User: The target is inosine-5-monophosphate dehydrogenase from an unclassified Candidatus Bathyarchaeota, possibly a single domain: MLPAIDIIPDRRRKLGLTQNQLADLAGVSQSYIAKLEAGKIEPSYLKVKAIFEALDKIERRKEVSAAEIMTTDVISVQASATIQEAIETMRSHGFSQLPVMDGDKHVGGVSERTLLDQVLYPDDDTPPGRKRVREIMEEGFPQVSEDAPLSLLSSLLKYYPAVLVQKKGKVVGIVTKADLLGTIG

The starting minibinder has 63 residues: MMTIEEIKEEAKELSKEYFEYKKNNPHATPSPFSSDEPGDPRFRRMTRRIRSLLLELILRMSA

The two are predicted to dock like this:
């Protein structure tokens, strides 16, 4: 069930594509696109389907991006910080998890469960006040580029409480389920 | 003034209750990255107490 073929020229132009660019993406000749848009050929189902699939693929790349919905004030803790500093940051912001950073780079995660386990059920004799976040941190949160689409963010947020947004290896934002809901509401 | 062992015992009991509550009430607990406090006052009291106990244990056991 394909859309009407007479919408193809307008959809192509809105996406900023030349006829040659659309032909390349769809695996057809430029002359086929030109004749189709001029109404001068009988359309092939498979070729028209490939054209619509190419248009849909490009439109998906222009979906709302992570950069457009992210929170830029990322509350985190340094790997060099003490676990006391991590708890104080959790307490002051009302958070139960924090991303762990080494400078601007994401290197791990820490949660209340991690901290409780280390203090109540230690696996060595190290005093808890001497423990650093790097010594007890867990695997971090998923990271995406700032142009990541909503569909990727939605998939990751089924399994993680947050997704970090990075640019050139530097964390620049955070996305939660609440950020996604604000996009659709 | 509670001893270190008394604080540990309270924290162990409270952490069991806290994680059991989160397991049984996944929609009533806050996002781990929300600045808004949860609407459930029992959960808020548990959260504040756990963090208080952890800080006190870390400080006392640092010596």
């Amino acid at each position: 069930m394909l859309p009407a073929i007479d919408i193809i020229p307008d959809r192509r132009r809105k996406l900023g594509l030349t006829q040659n660019q659309l032909a390349d993406l769809a695996g057809v000749s430029q002359s086929y696109i030109a004749k189709l848009e001029a109404g001068k050929i009988e359309p092939s189902y498979l070729k028209v389907k490939a054209i619509f699939e190419a248009l849909d693929k490009i439109e998906r790349r222009k979906e709302v991006s992570a950069a457009e919905i992210m929170t830029t004030d990322v509350i985190s803790v340094q790997a060099s910080a003490t676990i006391q500093e991590a708890i104080e940051t959790m307490r002051s912001h009302g958070f139960s998890q924090l991303p762990v950073m080494d400078g601007d780079k994401h290197v791990g995660g820490v949660s209340e469960r991690t901290l409780l386990d280390q203090v109540l059920y230690p696996d060595d004799d190290t005093p808890p006040g001497r423990k650093r976040v790097r010594e007890i941190m867990e695997e971090g949160f998923p990271q995406v580029s700032e142009d990541a689409p909503l569909s990727l963010l939605s998939s990751l947020l089924k399994y993680y409480p947050a997704v970090l947004v990075q640019k050139k290896g530097k964390v620049v934002g955070i996305v939660t389920k609440a950020d996604l809901l604000g996009t659709i509401g | 003034m509670m001893t270190i062992e008394e604080i540990k015992e309270e924290a162990k009991e409270l952490s069991k209750e806290y994680f059991e509550y989160k397991k049984n009430n996944p929609h009533a607990t806050p996002s781990p990255f929300s600045s808004d406090e949860p609407g459930d006052p029992r959960f808020r009291r548990m959260t504040r107490r756990i963090r208080s106990l952890l800080l006190e244990l870390i400080l006392r056991m640092s010596a």

Where do they meet?

Advisor: The binder's two helices cover a hydrophobic patch around target I87, L116, V119 and L120. Nearby, binder Y18 and R51 engage target E112, while P32 and F33, in the loop between the helices, lie against target Q97 and its surroundings. These structures and all effects on binding are a model's presumably reasonable guesses, not measurements.

User: What does I58V/L59V do in helix 2?

Advisor: It gives a predicted gain and becomes the current lead. The smaller V58 trades target I83 for I87 while keeping Q84, V119 and P128, and binder R51 now also rests against target E112. Position 59 only grazes target Q84 either way. Neither swap can be credited alone.

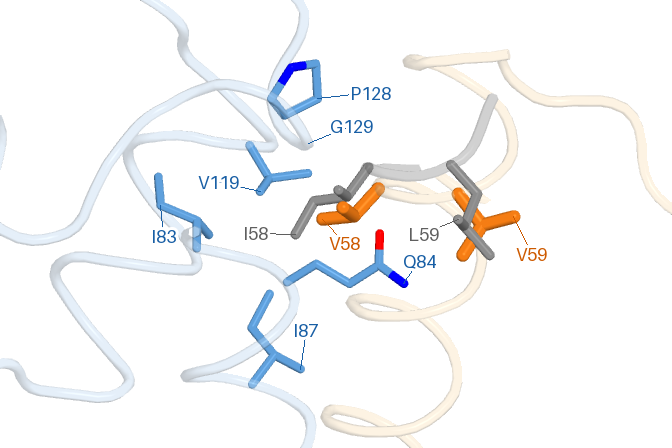
I58V/L59V near target Q84, I87 and V119, with old side chains gray, new ones orange and target residues blue. The close-ups each come from a single predicted structure, whose polar contacts are dashed; the text follows the consensus of the predictions, so the two can differ.

User: And F33P, in the loop?

Advisor: That is a predicted loss. Proline keeps much of phenylalanine's pocket but misses target L98 and P161, and binder P32 loses its backbone hydrogen bond to target S96. A smaller, more constrained residue may both underfill the pocket and shift the loop.

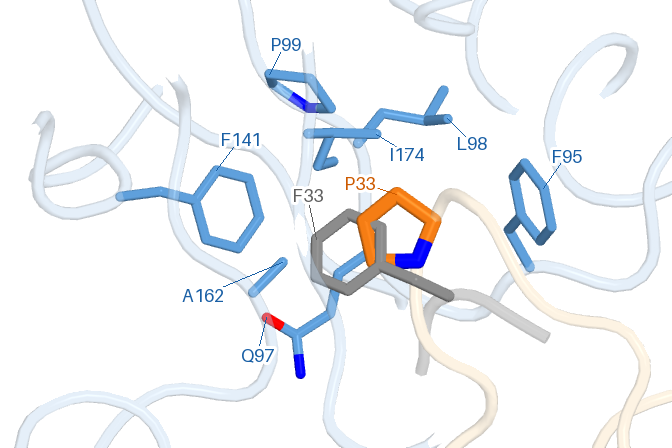
F33P among target Q97, P99, F141 and I174.

User: What about A11L in helix 1?

Advisor: A predicted gain makes this design the current lead. Alanine touches only target L120, whereas leucine also reaches L116. Covering more hydrophobic surface probably outweighs the contacts that helix 2 gives up, including a hydrogen bond from binder R51 to the backbone of target F95.

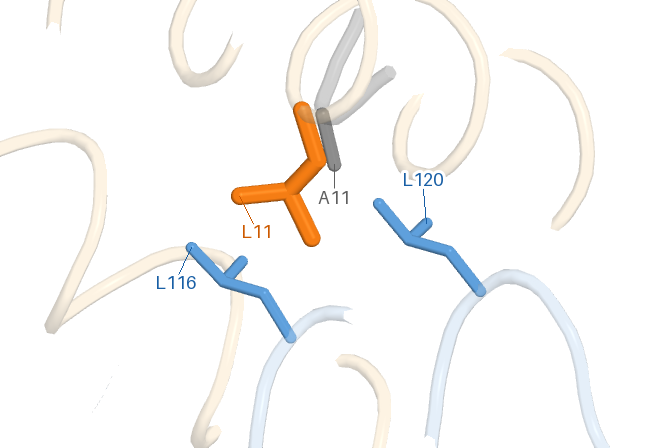
A11L beside target L116 and L120.

User: How does F19R/V58H fare, with one swap in each helix?

Advisor: The predicted loss is large. In the current lead, F19 lies against target R113 and L116, and V58 against target Q84, I87 and V119. The new design cannot be placed reliably, so its contacts are unknown. Arginine might repel target R113, or histidine might crowd its neighbors.

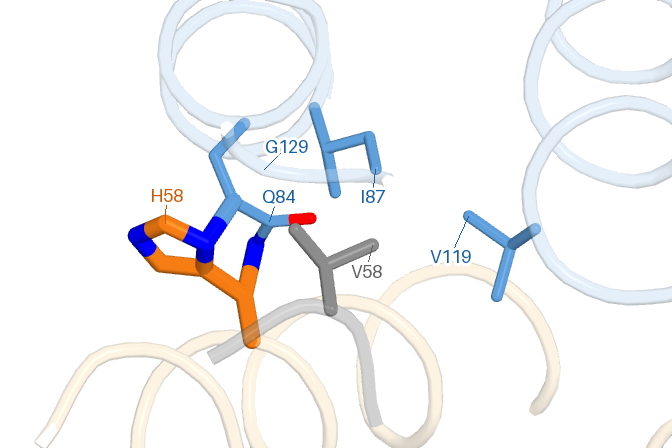
V58H with target Q84, I87 and V119.

User: What happens with P32M/V59Y?

Advisor: It brings a predicted loss. Methionine reaches target F141 but lacks proline's backbone hydrogen bond to target S96, and tyrosine drops valine's contact with target Q84. Proline's rigidity may hold the loop in a useful shape, though either swap could be responsible.

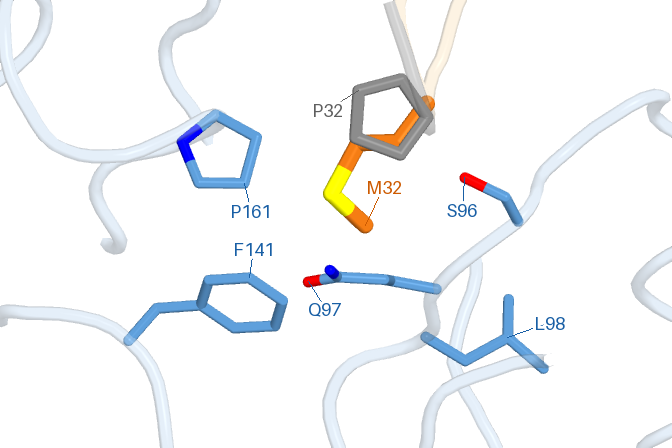
P32M near target S96, Q97, F141 and P161.

User: And P32N/L55N?

Advisor: This also comes out as a predicted loss. N32 only brushes target S96, Q97 and P161, without the backbone bond. In helix 2, N55 keeps target I87 and R91 and now hydrogen-bonds to E88. The loop may again miss its proline, but making position 55 polar could also be costly.

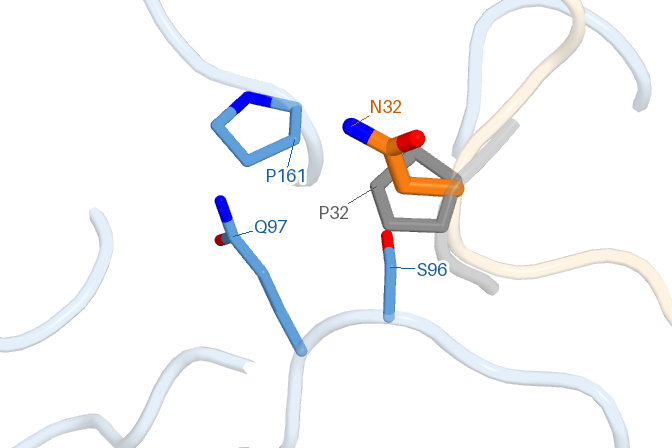
P32N beside target S96, Q97 and P161.

User: What does F19Y/S62N do?

Advisor: The prediction is essentially unchanged, so the current lead stays. Tyrosine keeps target R113 but loses L116. At the end of helix 2, asparagine retains serine's hydrogen bond to target G129 and exchanges the one to R130 for one to Q84. The effects may be small or may cancel.

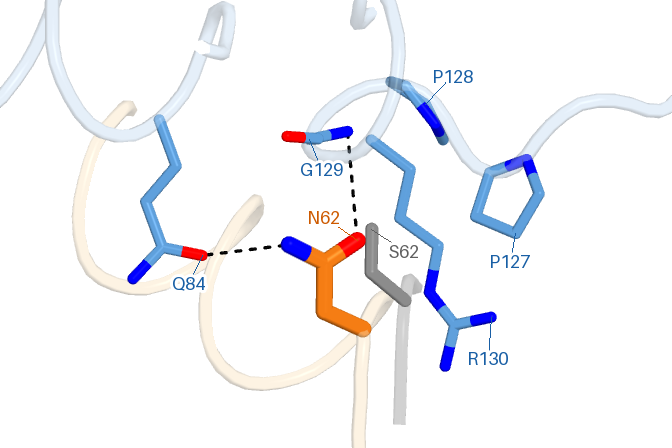
S62N near target Q84, G129 and R130.

User: How about F19K/L55F?

Advisor: The pair gives a predicted loss. Lysine makes no lasting contact where F19 covers target R113 and L116, and binder I50 also leaves target L116. F55 has the same partners as leucine. That suggests position 19 is the problem, although the swaps are not separated.

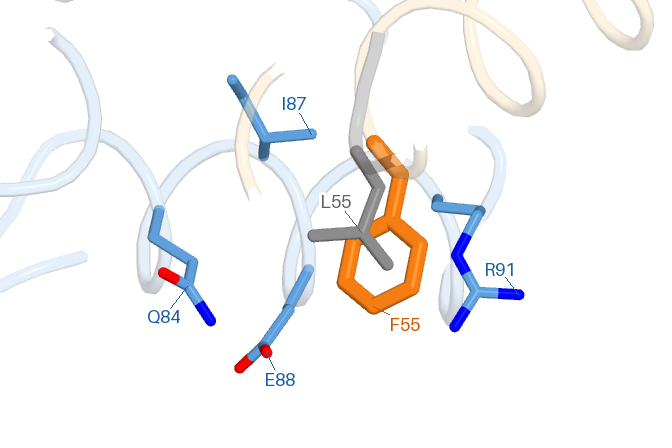
L55F against target I87, E88 and R91.

User: What about R51G in helix 2?

Advisor: This single swap causes a large predicted loss. Arginine forms a salt bridge with target E112 and lies along R91, while glycine scarcely reaches target I87 and R91. Losing the charge pair is the likely cause, and glycine may also loosen the helix.

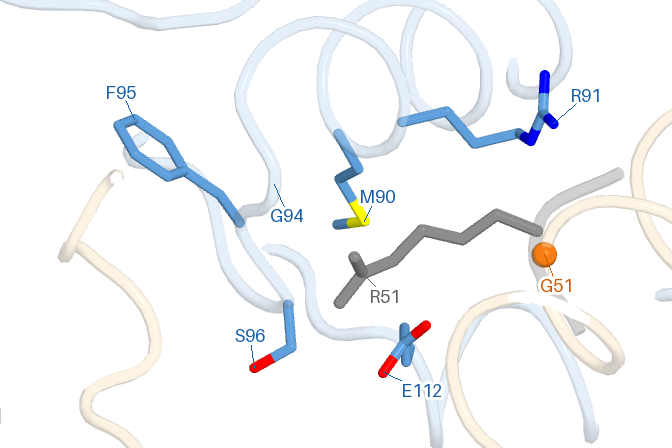
R51G with target R91, F95 and E112.

User: And F33T/L54Y?

Advisor: Here too the predicted loss is large, and no dependable arrangement emerges. In the current lead, F33 fills the pocket around target P99, F141 and I174, while L54 in helix 2 meets target I87, L116 and V119. Threonine may be too small or tyrosine too bulky, but no new contacts show which.

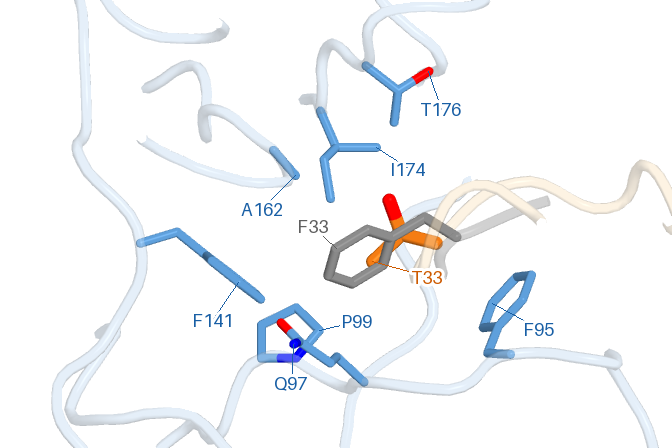
F33T among target P99, F141 and I174.

User: What does S52E do in helix 2?

Advisor: It is predicted to be about neutral and is not kept. Serine and glutamate both merely skim target R91, so placing an opposite charge nearby yields no salt bridge here.

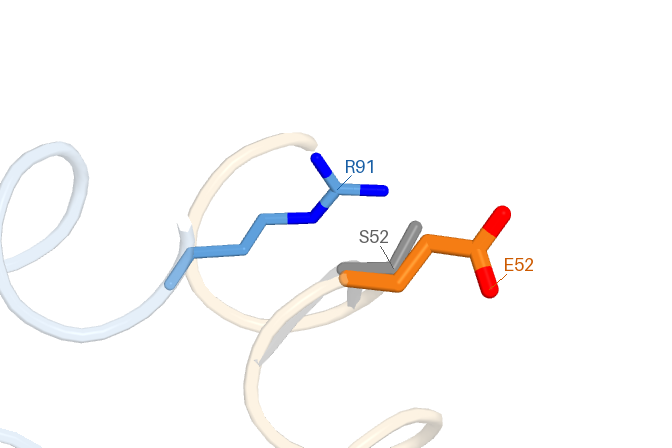
S52E beside target R91.

User: How does K22L/F33I compare?

Advisor: It shows a predicted loss. In helix 1, leucine gives up lysine's faint contact with target S96. Isoleucine touches just target F95 and I174, leaving most of the pocket, and binder K12 and F19 lose target Y121 and L116, respectively. Hydrophobicity alone may not replace the flat ring, though K22L could contribute.

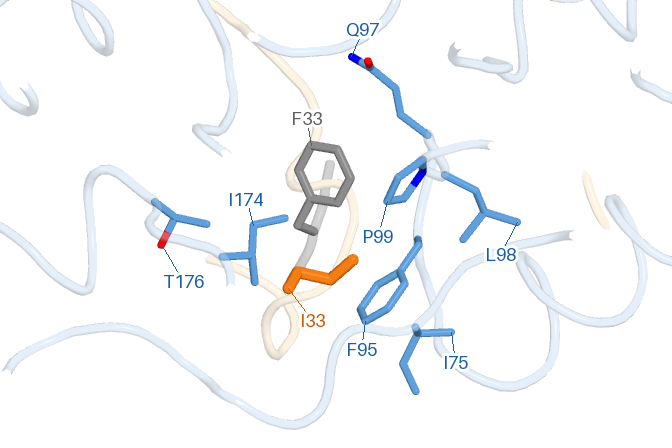
F33I near target F95, P99 and I174.

User: And F19Y/F33E?

Advisor: The result is a predicted loss. Y19 again keeps only target R113, while glutamate leaves the pocket and just grazes target Q97. Since F19Y also appears in a neutral design, F33E is the likelier cause, plausibly because a charge suits this largely nonpolar pocket poorly.

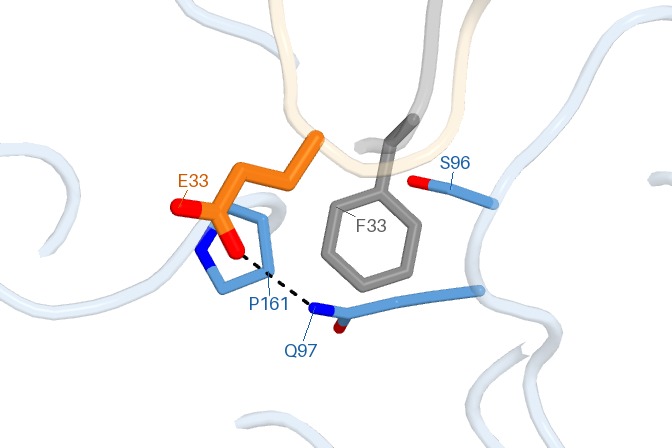
F33E near target S96, Q97 and P161, with the old binder laid onto the new pose.

User: What happens with S62D?

Advisor: The prediction stays about level, so serine remains. Aspartate gains a salt bridge with target R130 but loses the hydrogen bond to G129, perhaps an even trade. The bond from binder Y18 to target E112 also disappears, as it does with F19Y/S62N, suggesting it is dispensable.

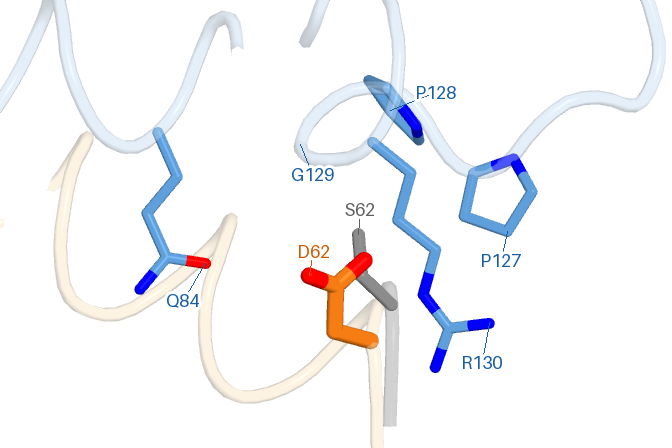
S62D beside target G129 and R130.

User: What about D36E/V58A, in the loop and helix 2?

Advisor: This design delivers a predicted gain and becomes the current lead. Position 36 makes no consistent contact either way. Alanine keeps target Q84 but loses I87 and V119, while binder S62 adds a hydrogen bond to target Q84 and settles against G129. A smaller side chain may let the helix end sit closer, but neither swap is isolated.

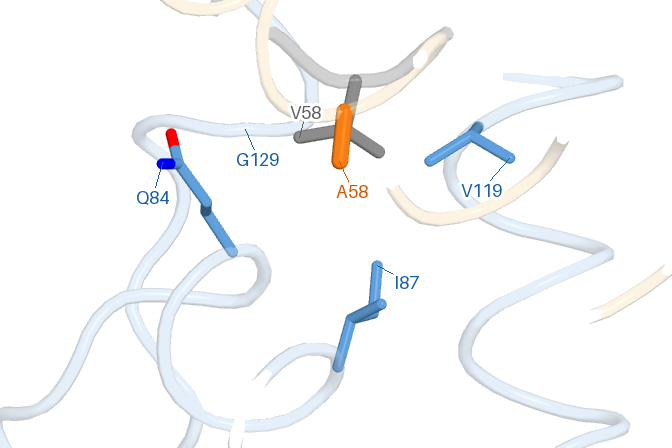
V58A with target Q84, I87, V119 and G129.

User: Which design is best overall?

Advisor: The current lead, carrying A11L/D36E/I58A/L59V, is a large predicted gain over the start and has a confidently modelled interface: MMTIEEIKEELKELSKEYFEYKKNNPHATPSPFSSEEPGDPRFRRMTRRIRSLLLELAVRMSA

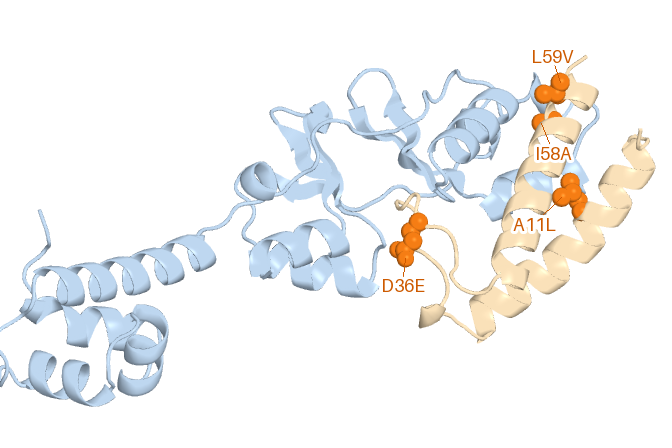
The final complex, with the target pale blue, the binder pale orange and side chains that differ from the start as orange spheres.

User: What does this target want from a binder?

Advisor: The predictions favor arginine at binder position 51 to pair with target E112, and phenylalanine at 33 to fill the pocket around target P99, F141 and I174. Proline at 32 appears to support the backbone bond to target S96.

Over target L116 and L120, they favor leucine at binder position 11. Paired swaps give less direct support for keeping binder F19, L54 and L55 hydrophobic and for small residues at 58 and 59. Binder positions 52 and 62 tolerate the polar replacements tried, with no predicted gain.

The changes to avoid, on these predictions, are stripping away the side chain of binder R51, replacing the ring of F33 with something smaller or charged, and probably putting a positive charge at 19, beside target R113.